# An antibody against a Polynucleobacter cupin

A surface where helix, strand and loop meet poses a mixed chemical problem. Nonpolar side chains lie beside acids, bases and backbone polar groups, and a partner must cover the first without stranding the others away from water. The target here is a cupin from Polynucleobacter, possibly a single domain of it, and the binder is an antibody Fv.

Target sequence: MNKDRFLQELSRLGYPDPVEVTQPPGGHLDSHTHPFAVRALVVDGYIEIESQDGLRKYEAGDMFELAYEQSHSEAYGPTGVKYLASRKK

Starting binder: VH: EVQLVQSGAEVKKPGSSVKVSCKASGGTFEVFIISWVRQAPGQGLEWMGGYRQIRDTANYAQKFQGRVTITADESTSTAYMELSSLRSEDTAVYYCARMDRFQTYDPGDTEIKPFYWGQGTLVTVSS VL: DIQMTQSPSSLSASVGDRVTITCRASQSIDDDLNWYQQKPGKAPKLLIYDATTLQSGVPSRFSGSGSGTDFTLTISSLQPEDFATYYCQQLDEKYSTFGQGTKLEIK

All structures and binding effects described here are computed predictions, and none has been measured. Binder residues carry HC (heavy chain) or LC (light chain) and are numbered sequentially along each chain, while unprefixed residues belong to the target. Each round edits the best design so far and is compared with it.

## CDR-H1, CDR-H2 and the light chain

Round 1 makes HC R52Q in CDR-H2 and LC E93L in CDR-L3. The starting design has no reliable placement on the target, so neither old residue has known contacts. The variant ranks worse and is dropped. Its placement is also uncertain, which leaves the cost of removing these two charges unexplained.

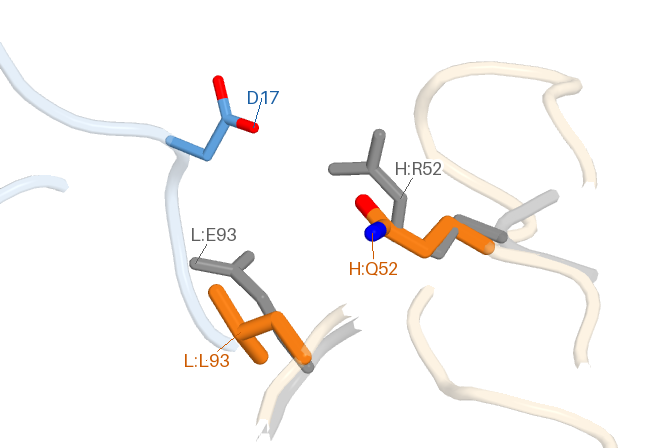
LC E93L and HC R52Q near D17, with old side chains gray, new ones orange and target residues blue. In every panel, a dashed line is a polar contact in that particular model; the description keeps to bonds found in a majority of the models.

Round 2 tries HC E30Y, replacing a CDR-H1 acid that has no assignable partner. The design ranks about the same, and the edit is not kept. The tyrosine lies against K3 and L7 in the target's helix, a reasonable setting for a ring, but the contact brings no evident gain.

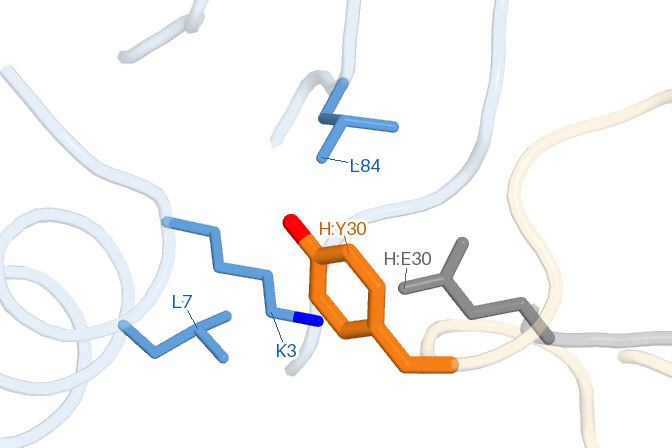
HC E30Y with K3, L7 and L84.

Round 3 pairs HC T28N in CDR-H1 with HC I54T in CDR-H2, again at positions without established contacts. The result is expected to be a weaker binder. Both edits add polarity, but the complex remains too ill-defined to show which matters.

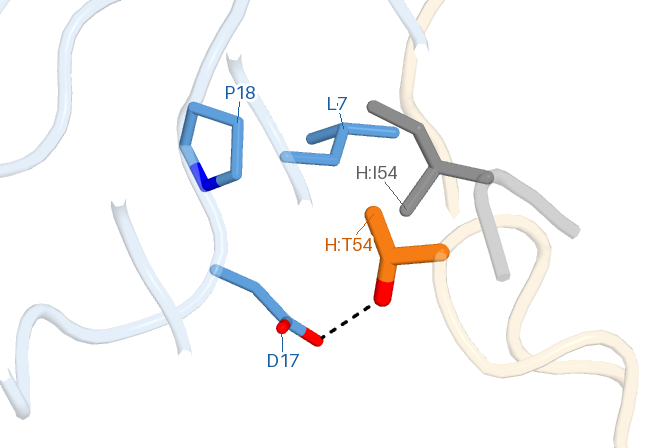
HC I54T with L7, D17 and P18.

In round 4, HC R52M and LC D31L, the latter in CDR-L1, exchange two charged residues of unknown contacts for nonpolar ones. The modelled interaction gets weaker, and no clear docking arrangement emerges. Both losses of HC R52 come with a second edit, so they only suggest that the arginine is useful.

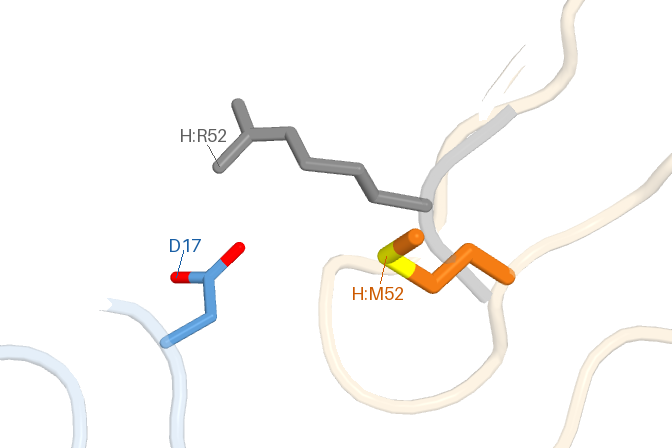
HC R52M beside D17.

## CDR-H3, CDR-H1 and the target's strands

Round 5 introduces HC Q103I and HC E111D in CDR-H3, where the old residues likewise cannot be placed. The pair ranks better and gives a new best design so far, now with a defined pose. HC I103 rests on V19 and V21 and forms a backbone-to-backbone hydrogen bond with E20, while HC D111 makes a salt bridge with R87. Isoleucine favors extended backbone and suits the two valines, and the shorter acid may position its charge well. Either edit, or both, could be responsible.

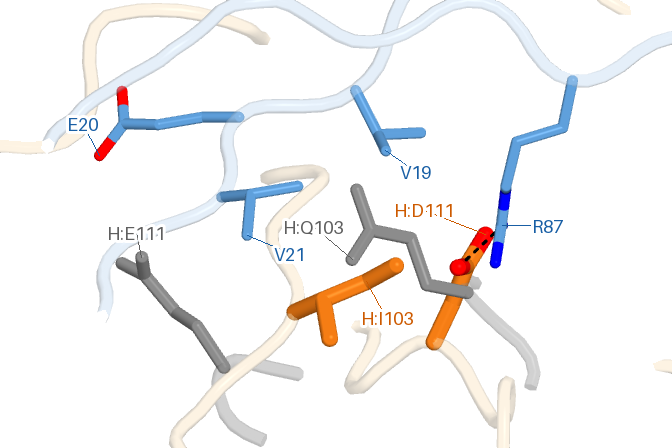
HC Q103I and HC E111D with V19, E20, V21 and R87.

Round 6 applies HC E30Y to this new background, where the glutamate hydrogen-bonds through its backbone to E20 and sits near that residue's like charge. This time the edit is predicted to diminish binding. The pose becomes uncertain, although an apparent repulsion is gone. Perhaps the ring, neutral in the unsettled starting design, fits poorly into this particular arrangement.

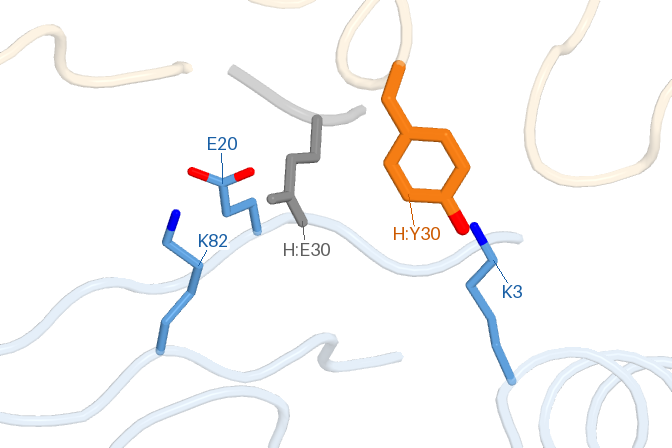
HC E30Y with K3, E20 and K82.

Round 7 makes HC D109L, replacing a CDR-H3 aspartate that hydrogen-bonds to H34. The variant is expected to be a stronger binder and is carried forward. The leucine nestles against V21, H34 and F36, and its backbone hydrogen-bonds to R87. This largely nonpolar patch probably rewards a hydrocarbon side chain more than an acid, which is costly to strip of water.

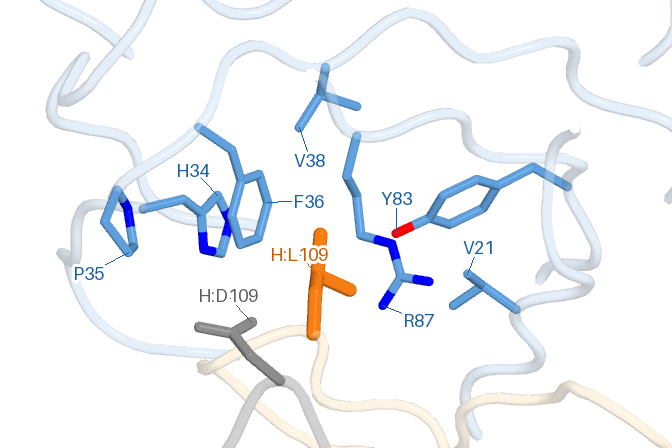
HC D109L among V21, H34, F36 and R87.

Round 8 combines HC F102G with HC T104P. The phenylalanine only grazes E20, and the threonine hydrogen-bonds to the backbone of T22. The design ranks far worse. The binder shifts, bringing HC P104 against F36, R87 and K89 and leaving HC G102 without a lasting partner. HC R55 loses its hold on L7, and HC R101 leaves V19. Glycine loosens a backbone and proline removes an amide hydrogen, so either could upset pairing with the target's strand.

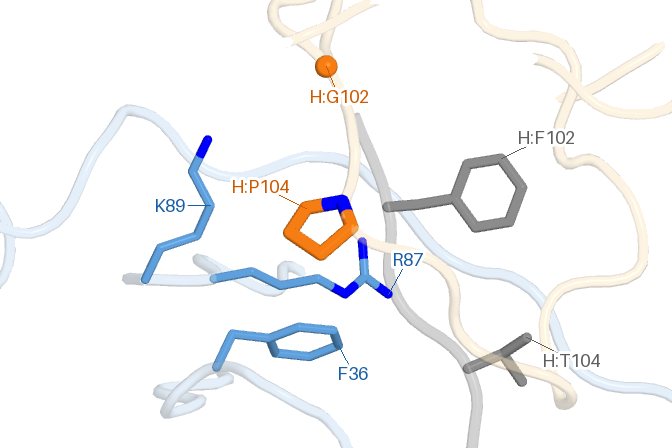
HC T104P and HC F102G with F36, R87 and K89.

## The helix, the D17 loop and the middle of CDR-H3

Round 9 tests HC I54V with LC E93S. The isoleucine touches K3, L7, D17 and P18, and the glutamate lies against D17, hydrogen-bonding to its backbone despite their like charges. The modelled interaction gets much weaker, and the binder no longer docks convincingly. Both side chains are shortened and may fall short of their partners, though their effects cannot be separated.

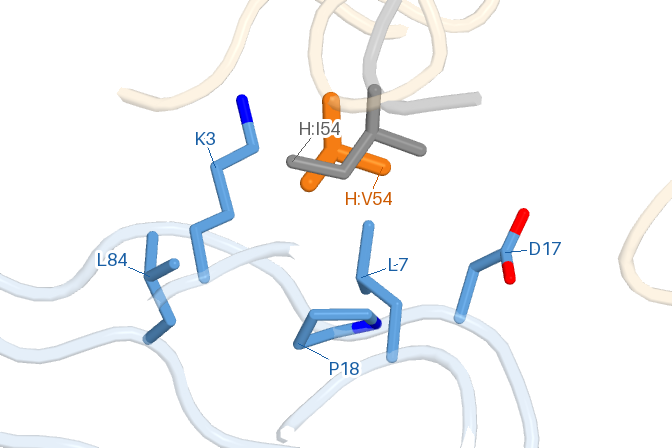
HC I54V with K3, L7, D17, P18 and L84.

The edits of round 10 are HC Y105L and HC L109P. The tyrosine contacts P24 and L29 and hydrogen-bonds to Q23 and the H28 backbone, while the leucine covers the V21, H34 and F36 patch. Together they are predicted to diminish binding sharply. In a shifted pose, HC L105 meets V38 and Y83, HC P109 has no persistent contact, and the links from HC R55 to the L7 backbone and HC R101 to V19 are lost. Altering two anchors at once probably dislodges the loop.

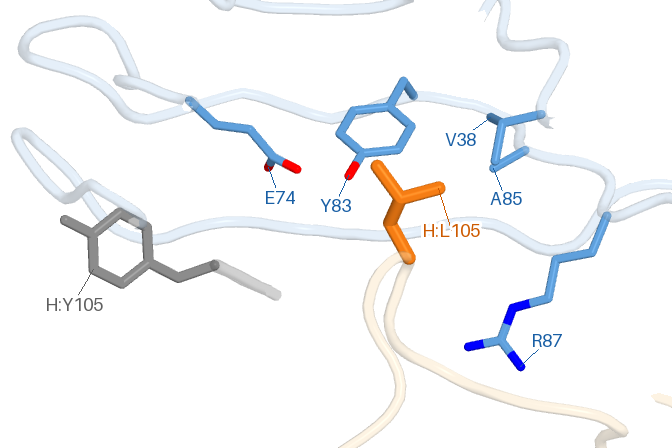
HC Y105L with V38, Y83 and R87.

Round 11 makes HC Y105K and HC D106E, changing the same tyrosine and an aspartate that brushes Q23 and L29. The variant ranks worse, and again the binder moves. HC K105 finds no regular partner, and HC E106 lies on P35. New contacts form from HC F102 to R87 and K89 and from HC G108 to Q23, but HC R101 and HC I103 both leave V19. The tyrosine may help hold the loop in register, although it is never changed alone.

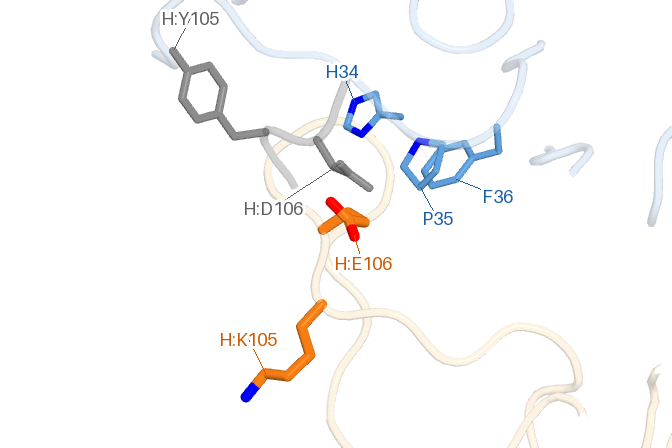
HC Y105K and HC D106E with H34, P35 and F36.

Round 12 makes the single edit HC R55M in CDR-H2. The arginine lies along L7, hydrogen-bonds to the L7 backbone and to S11, and forms a salt bridge with D17. The design is expected to be a much weaker binder, and its pose is no longer dependable. Methionine keeps a long, flexible chain but lacks the charge and hydrogen-bond donors, so the guanidinium group is probably what matters.

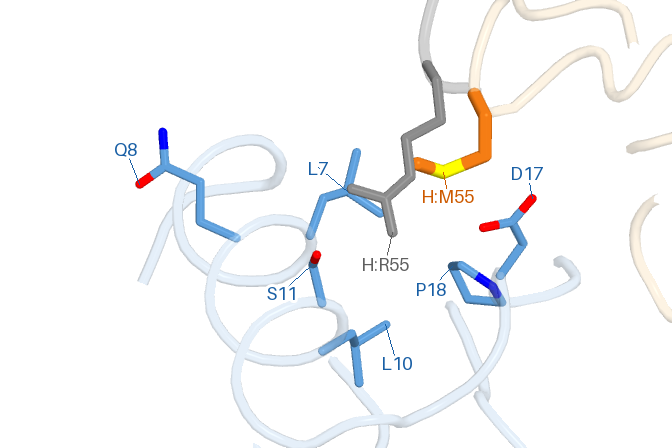
HC R55M with L7, S11 and D17.

Round 13 brings in HC I34Y, in CDR-H1, and HC T104L. The isoleucine has no consistent target contact, and the threonine hydrogen-bonds to the T22 backbone. The pair is predicted to boost binding greatly, and both edits are kept. HC L104 now leans on T22, while HC Y34 still has no steady partner on the target.

Elsewhere, HC E30 gains a salt bridge with K3, HC V31 reaches P18 and HC Y105 settles on T22, at the cost of backbone hydrogen bonds from HC Y105 to Q23 and HC P107 to H34. Leucine may cover T22 better, and tyrosine may brace the loops from within, but neither edit is tested alone.

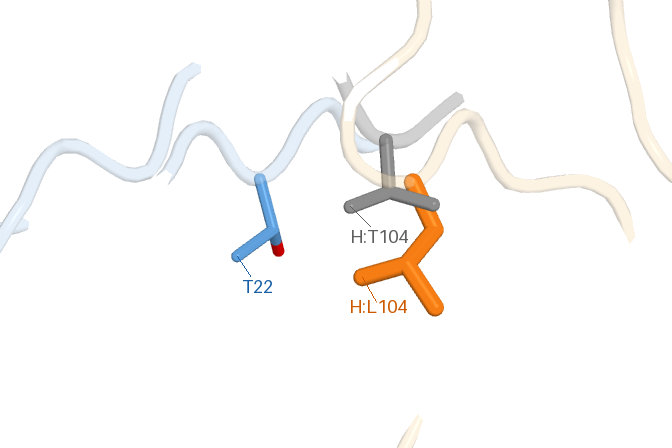
HC T104L beside T22.

Round 14 repeats HC R55M on the updated design, where the arginine still engages L7, S11 and D17. It ranks far worse, and the pose again becomes unreliable. The gains elsewhere apparently cannot replace this polar network.

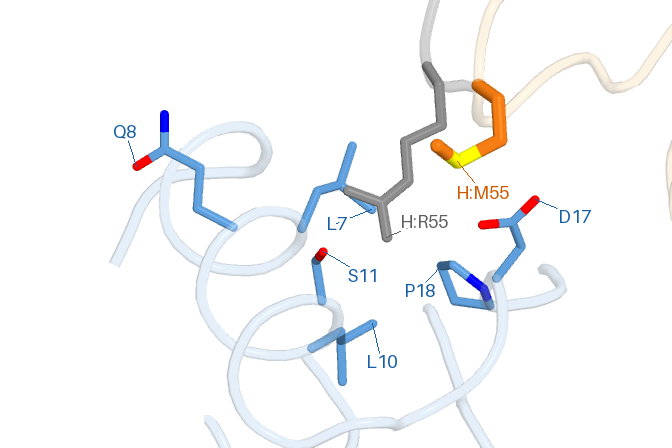
HC R55M with L7, S11 and D17 in the updated design.

## CDR-H3 beside V19 and E20

Round 15 makes HC F102Y, adding a hydroxyl to a ring that only skims V19 and E20. The modelled interaction gets stronger, and the edit joins the best design so far. The tyrosine makes just a glancing contact with E20, so target contacts do not explain the gain.

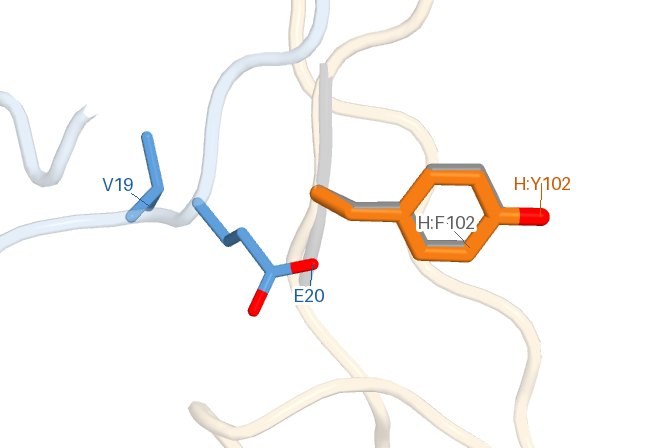
HC F102Y with V19 and E20.

Round 16 follows with HC Y102K, replacing that lightly touching ring near E20 with a positive charge. The variant is expected to be a far weaker binder. The lysine only brushes V19 and E20 and forms no salt bridge, although HC R101 gains a backbone hydrogen bond with E20. Together with the glycine variant in round 8, this suggests that an aromatic ring here supports the loop's shape.

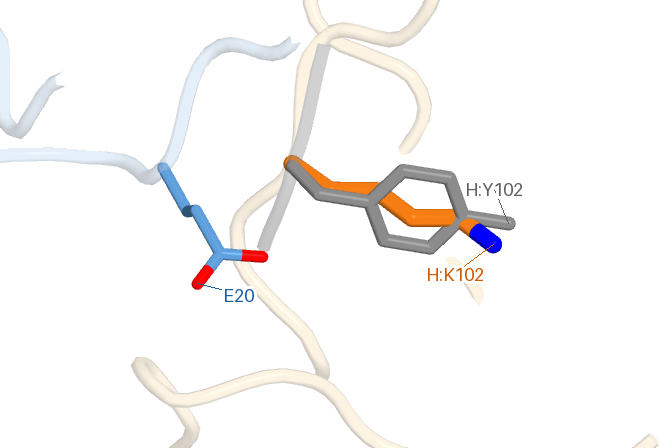
HC Y102K beside E20.

Round 17 reverses a charge with HC R101E. The arginine rests on V19 and lies close to the similarly charged R87. The edit is predicted to diminish binding substantially. Yet the glutamate keeps the V19 contact and forms a salt bridge with R87, and HC R55 gains packing against D17. These contacts do not account for the loss, and the arginine may have a role within the antibody itself.

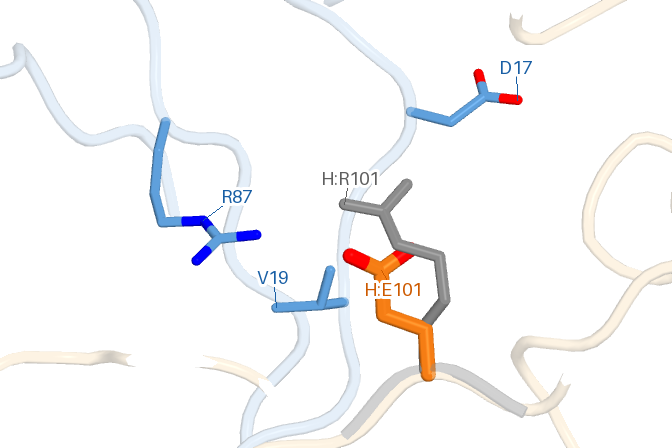
HC R101E with D17, V19 and R87.

## What the site asks of a binder

The best design overall comes from round 15 and carries HC I34Y, F102Y, Q103I, T104L, D109L and E111D, with the LC unchanged. It ranks far better than the start and has a confidently predicted interface.

Final binder: VH: EVQLVQSGAEVKKPGSSVKVSCKASGGTFEVFIYSWVRQAPGQGLEWMGGYRQIRDTANYAQKFQGRVTITADESTSTAYMELSSLRSEDTAVYYCARMDRYILYDPGLTDIKPFYWGQGTLVTVSS VL: DIQMTQSPSSLSASVGDRVTITCRASQSIDDDLNWYQQKPGKAPKLLIYDATTLQSGVPSRFSGSGSGTDFTLTISSLQPEDFATYYCQQLDEKYSTFGQGTKLEIK

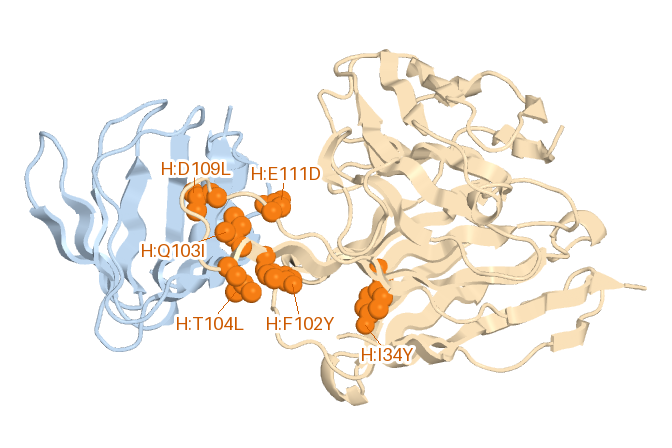
The whole final complex, with the target pale blue, the binder pale orange and side chains that differ from the start as orange spheres.

The predictions favor a CDR-H3 that runs along the target's strand, with HC I103 and HC Y105 pairing with the backbone at E20 and T22. Nonpolar side chains suit this face: isoleucine at HC 103 over V19 and V21, leucine at HC 104 on T22, and leucine at HC 109 against V21, H34 and F36. Tyrosine at HC 105 extends the cover to Q23 and P24, and aspartate at HC 111 complements R87. Tyrosine is also favored at HC 102, and accompanies the large gain at HC 34, despite little or no target contact.

At the helix and the D17 loop, the predictions favor arginine at HC 55 to link L7, S11 and D17. HC R52 adds another salt bridge to D17, with HC I54 and LC E93 fitting alongside.

They disfavor removing that HC 55 charge, putting lysine at HC 102, and the tested combinations that bring glycine or proline into CDR-H3. They also caution against editing a residue merely because it sits near a like charge, since every variant that replaces HC E30, HC R101 or LC E93 in a defined pose ranks worse.